A binder for this site on a carbonic anhydrase from leotiomyceta faces a mixed surface. It has to cover hydrophobic side chains while accommodating the charged groups and exposed backbone that lie among them. The structures and effects on binding described here are all computed predictions, not measurements.

The target sequence is: MAPVPYETLLEQTHNPPPTIAEQVALGRVFETTLVITCVDFRLNPDQFLQTKPEDQILISRNPAGRVAPALQEVMLFDVFLGLKSVIVIHHTDCGGSQFKDADIREAHKCRLPDHSEIDNMVFGAFDNVEQSVRDDLHILKTSPYVPKRIADQCFGFVYDIKTGLLTPVDYNNHA

The starting design, a 72-residue minibinder that meets the target with two helices, is: MTAEEIRNVQNGLAKMRERLAMYQREKADYIEEHAGKAGSDDYNFMVGDYDLLMDVARDIIALYERLLAEAQ

Folding the sequences together gives this model.
Amino acid sequence: MAPVPYETLLEQTHNPPPTIAEQVALGRVFETTLVITCVDFRLNPDQFLQTKPEDQILISRNPAGRVAPALQEVMLFDVFLGLKSVIVIHHTDCGGSQFKDADIREAHKCRLPDHSEIDNMVFGAFDNVEQSVRDDLHILKTSPYVPKRIADQCFGFVYDIKTGLLTPVDYNNHA
Amino acid sequence: MTAEEIRNVQNGLAKMRERLAMYQREKADYIEEHAGKAGSDDYNFMVGDYDLLMDVARDIIALYERLLAEAQ
């Protein structure tokens, strides 16, 4: 994406939404769903999920759409936004299946040989996209930071980048 | 408040009371199941987390009760 001039970003017209306090005072009880998916710029999650504001969908994006780096968001949204459910969406042709964590560590250690903390960094690589979803659902369903009421409402899908179809992944086949 | 706003606050109050009851049950279940770990960092974190959830729910319930009382 080409850089956008700072002033162009500031030219957008905006009608302010109600504050959270105003919404609560009008009887809004937040019941949100968190979607965790990849940062891949070929994905437009609001489009393929057809989200509307009343759906109360929160979208979190990270490389490969992994759950481990998003666990703090689950904890936060449970308290603050009435989190009810988590949806994990990984996609076909993901960059996360095309590297190994060790290769990334090695590349940076060549530039930074004195930075031994690199040896412990995790970058989210996976071999099989369906299994990556099951592994991430397993984290959600077994983490002490995820209460059972939310863990029971965690689901996973693979988004086919060529067809645009979402296919559910069955957690019960987790090995 | 309008009649619609009163209805919305009444619905929110019912939802928050149910949520508070749910948190109370979950906290009690956690304490019973994990009594052998009382005082550990993980135990104290989870009990504190339930207390925070209940406090937030109680504050919202109190707000709704006040708003409905003022609408009479």

Each round edits the parent, the best design up to that point.

Round 1 tries V9A+R19Q+E26Q+L67I, and predicted binding suffers greatly. In the parent, R19 hydrogen-bonds to the backbone of target F30 and E26 forms a salt bridge with target R149. Glutamine removes both charges, which may weaken these links, while V9A and L67I reshape side chains near target A25. The variant has no reliable modelled position, so the cause is uncertain.

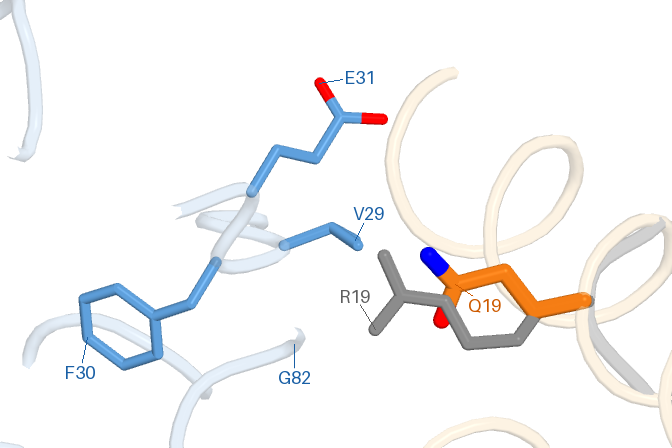
R19Q overlaid on the parent's pose near target V29, F30 and E31, with the old side chain gray, the new one orange and target residues blue. Throughout, dashed lines are the polar contacts of just the one model drawn; the description keeps to bonds found in a majority of the models.

In round 2, E26Q+F45Y is likely to be highly detrimental to binding. The parent's charge pair with target R149 is again given up, and binder F45, which rests against target M75 and Y145, acquires a hydroxyl that could be costly to bury. Either edit might be responsible.

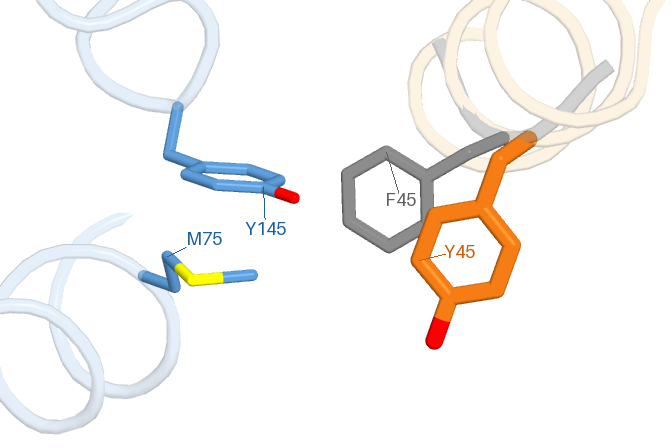
F45Y overlaid on the parent's pose beside target M75 and Y145.

In the R19Q+E26D+I60Q+L67F variant of round 3, predicted recognition of the target is far poorer. Both polar links from helix 1, to target F30 and R149, now depend on shorter side chains, and the helix 2 residues touching target V24 and A25 also change. Without a dependable model of the complex, these effects cannot be separated.

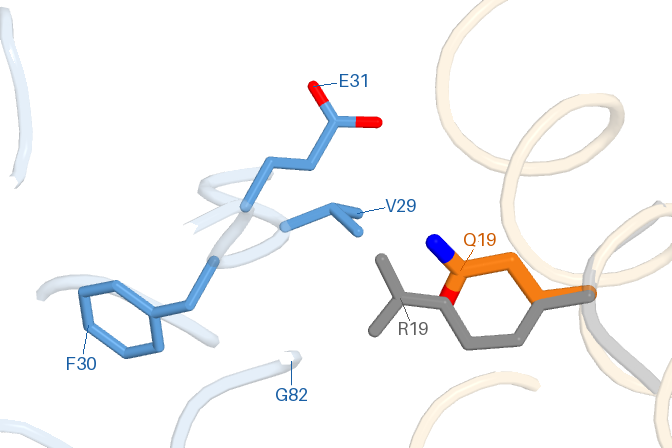
R19Q superimposed on the parent's pose, with target V29, F30, E31 and G82.

Round 4 changes the binder by M22Y+Y23V+E26D, and the computed outcome is a steep decline in binding. All three parent residues lie against target R149. Aspartate keeps the negative charge but is one methylene shorter than glutamate, and the other edits redistribute bulk, so the fit around this arginine is plausibly spoiled.

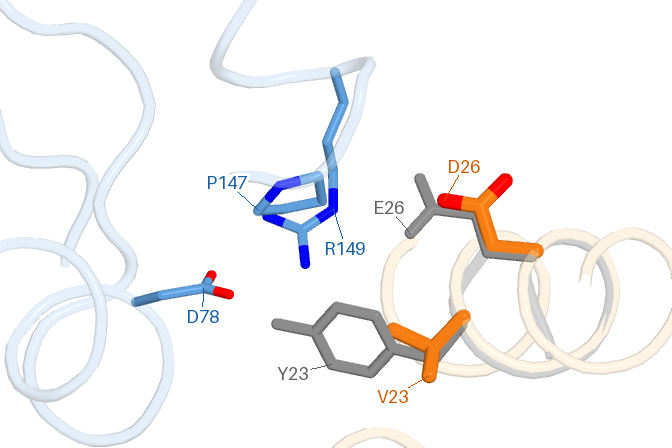
E26D and Y23V overlaid on the parent's pose near target D78, P147 and R149.

With E26D+I60T+L63F in round 5, modelled binding suffers badly. Besides shortening the acid that pairs with target R149, the edits put a smaller residue where binder I60 meets target V24 and a rigid ring where binder L63 meets target A25. Both regions may fit less well.

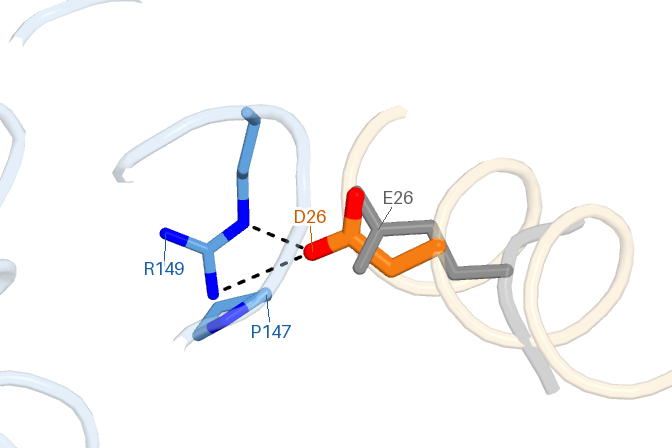
E26D shown with target P147 and R149.

In round 6, L52R+I60K+L63F is expected to be very damaging to binding. The parent uses these aliphatic residues to cover target V79, V24 and A25, respectively. Placing positive charges against valines probably carries a cost for shedding water, although the variant cannot be positioned well enough to confirm this.

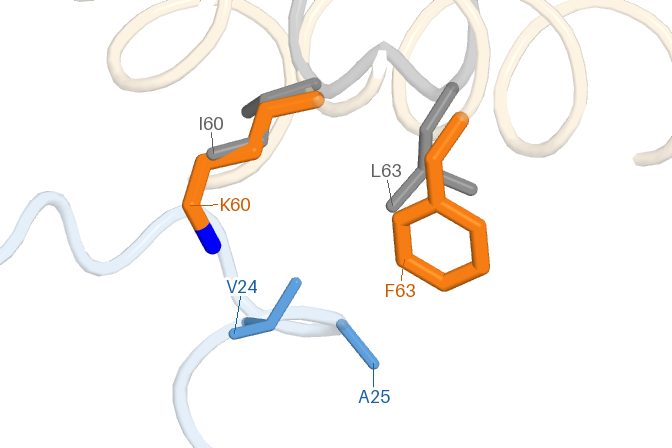
L63F and I60K shown with target V24 and A25.

In round 7's M22D+L52N+L63W variant, predicted recognition is much poorer. Short polar groups replace the binder side chains lying on target R149 and V79, and a large indole replaces the leucine at target A25. Aspartate might attract the arginine, but any such gain seems outweighed by lost packing or crowding.

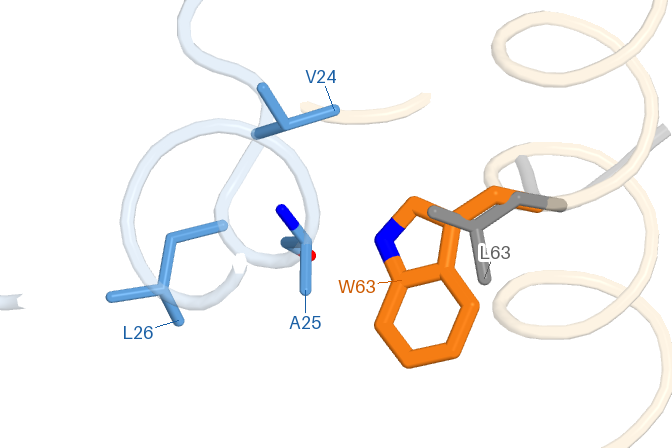
L63W superimposed on the parent's pose beside target V24, A25 and L26.

Round 8 introduces E26D+F45L+Y64H, and the result is a large drop in predicted binding. The parent's Y64 touches target V24 and G27 and hydrogen-bonds to the V24 backbone, a distance histidine may not span. Leucine also offers less surface to target M75 and Y145, and the acid facing target R149 is again shortened.

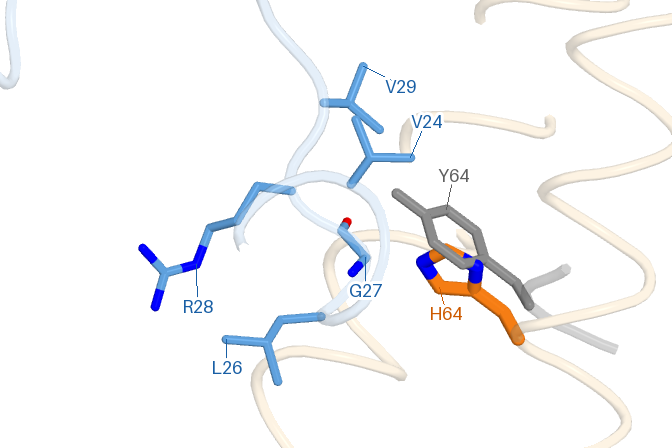
Y64H shown with target V24, L26, G27, R28 and V29.

With E26K+L52E+L53V in round 9, computed binding suffers severely. Lysine puts a like charge where the parent pairs with target R149. Binder L52 and L53 cover target V79, with L53 also touching target D78, so an acid and a smaller residue here probably weaken the packing. The starting design remains the parent.

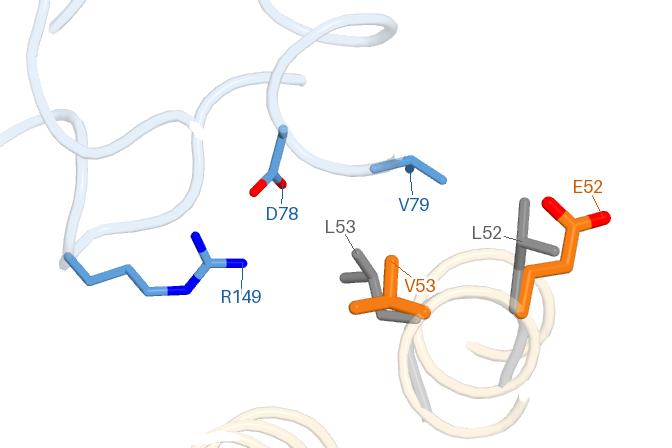
L53V and L52E overlaid on the parent's pose near target D78, V79 and R149.

In round 10, D49Y+L67K is likely to benefit binding. The parent's D49 sits close to target D78, one negative charge beside another. Tyrosine instead hydrogen-bonds to D78 and packs against it and target M75, V79 and P147. Binder K67 touches target A25 as leucine does, which suggests that the tyrosine matters more, though neither edit is tested alone.

Elsewhere, binder V9 gains contact with target L26 and binder M46 with target P144 and Y145, while binder Y23 loses its packing against target R149. Both edits are carried forward.

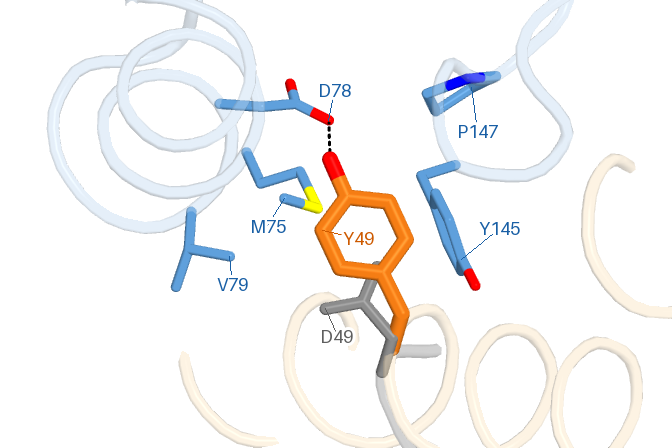
D49Y shown with target M75, D78, V79, Y145 and P147.

In the E5V+Y23R+L63I variant of round 11, modelled recognition is far poorer. The parent's E5 rests on target L26, but its Y23 only grazes target D78 and R149, as its L63 does target A25. The new arginine might repel R149, yet such light contacts do not clearly explain so large a loss. The parent is kept.

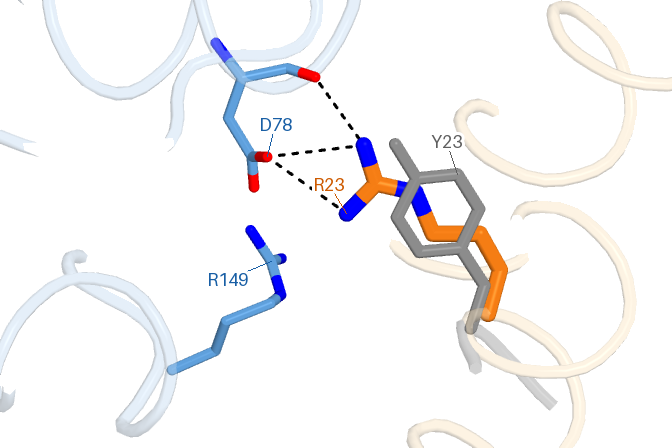
Y23R shown with target D78 and R149.

Round 12 makes the edits M46F+I60V, and the predicted outcome is a decline in binding. Binder residue 46 still lies on target P144 and Y145, and residue 60 on target V24, but the hydrogen bond from binder D42 to target Y145 disappears. The stiffer phenylalanine may disturb that corner, or valine may cover V24 less fully. Neither edit is retained.

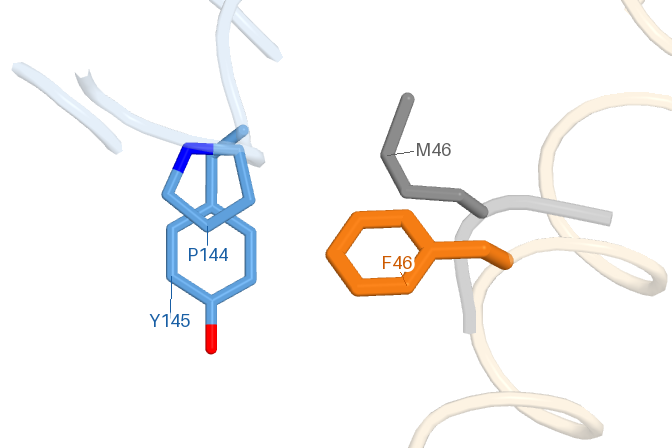
M46F shown with target P144 and Y145.

With Q24E+A28R+M54Q+I60Q in round 13, predicted binding improves. Binder Q60 keeps the isoleucine's contact with target V24 and adds a hydrogen bond to the backbone of target R28, to which binder Y64 now also bonds. Glutamine appears to suit a spot where a nonpolar side chain adjoins exposed backbone.

The other edited residues make no lasting contact before or after, though indirect effects are possible. I60Q is also part of round 3, a reminder that a losing combination does not condemn each member. All four edits pass to the new parent.

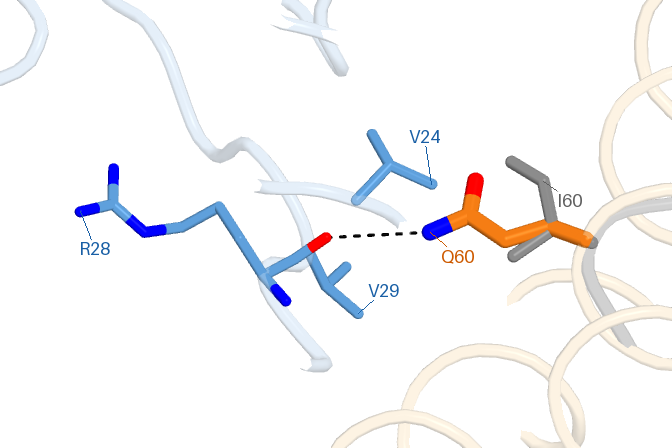
I60Q shown with target V24, R28 and V29.

In round 14, A3E+Y50F+D51E is expected to be beneficial for binding. The parent's Y50 only brushes target P147, whereas phenylalanine packs against it, and binder M46 now reaches the same proline. Removing the hydroxyl may let the ring settle onto this nonpolar surface. Binder residues 3 and 51 have no steady target contact in either design, and the three edits are kept together.

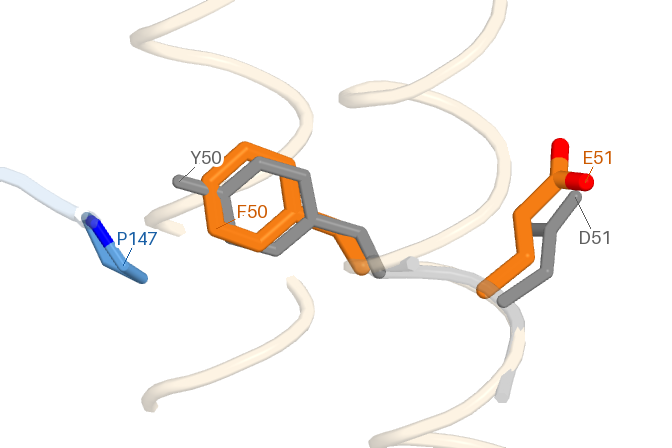
Y50F and D51E shown with target P147.

In round 15's R25Q+K27L+K67R variant, computed recognition is better. Binder R67 preserves the lysine's packing on target A25 and adds a hydrogen bond to its backbone, plausibly through the longer reach of the guanidinium group. Binder residues 25 and 27 make no persistent contact before or after. Binder E26 stops packing against target R149 but keeps the salt bridge, and the edits are retained.

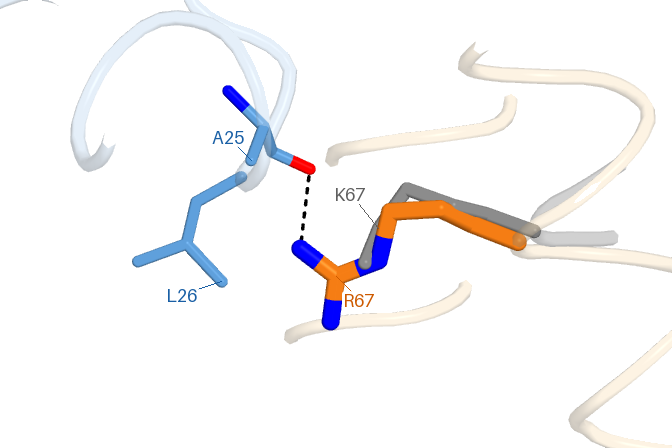
K67R shown with target A25 and L26.

The best design combines the edits of rounds 10, 13, 14 and 15 and is predicted to bind far better than the start: MTEEEIRNVQNGLAKMRERLAMYEQELRDYIEEHAGKAGSDDYNFMVGYFELLQDVARDQIALYERRLAEAQ

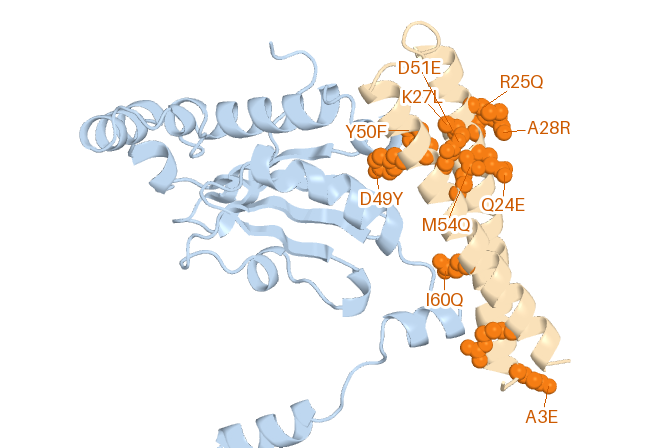
The whole final complex, with the target pale blue, the binder pale orange and side chains that differ from the start as orange spheres.

For this target, the predictions favor a hydrophobic face on helix 2. Binder F45, M46, F50, L52 and L53 together cover target M75, V79, P144, Y145 and P147, and among them a tyrosine at 49 both packs and hydrogen-bonds to target D78. On helix 1, binder E5 and V9 rest on target L26, and binder K15 and M16 on target V29.

Around this packing, they favor side chains long enough to hydrogen-bond to the target's backbone: binder R19 to F30, Q60 to R28, Y64 to V24 and R28, and R67 to A25. Two binder acids complete the interface, E26 pairing with target R149 and D42 bonding to target Y145.

The predictions argue against an acid beside target D78, polar replacements for binder L52, reshaping binder L63, and shortening, neutralizing or reversing the charge of binder E26. Because every edit is tested alongside others, each of these preferences remains an inference.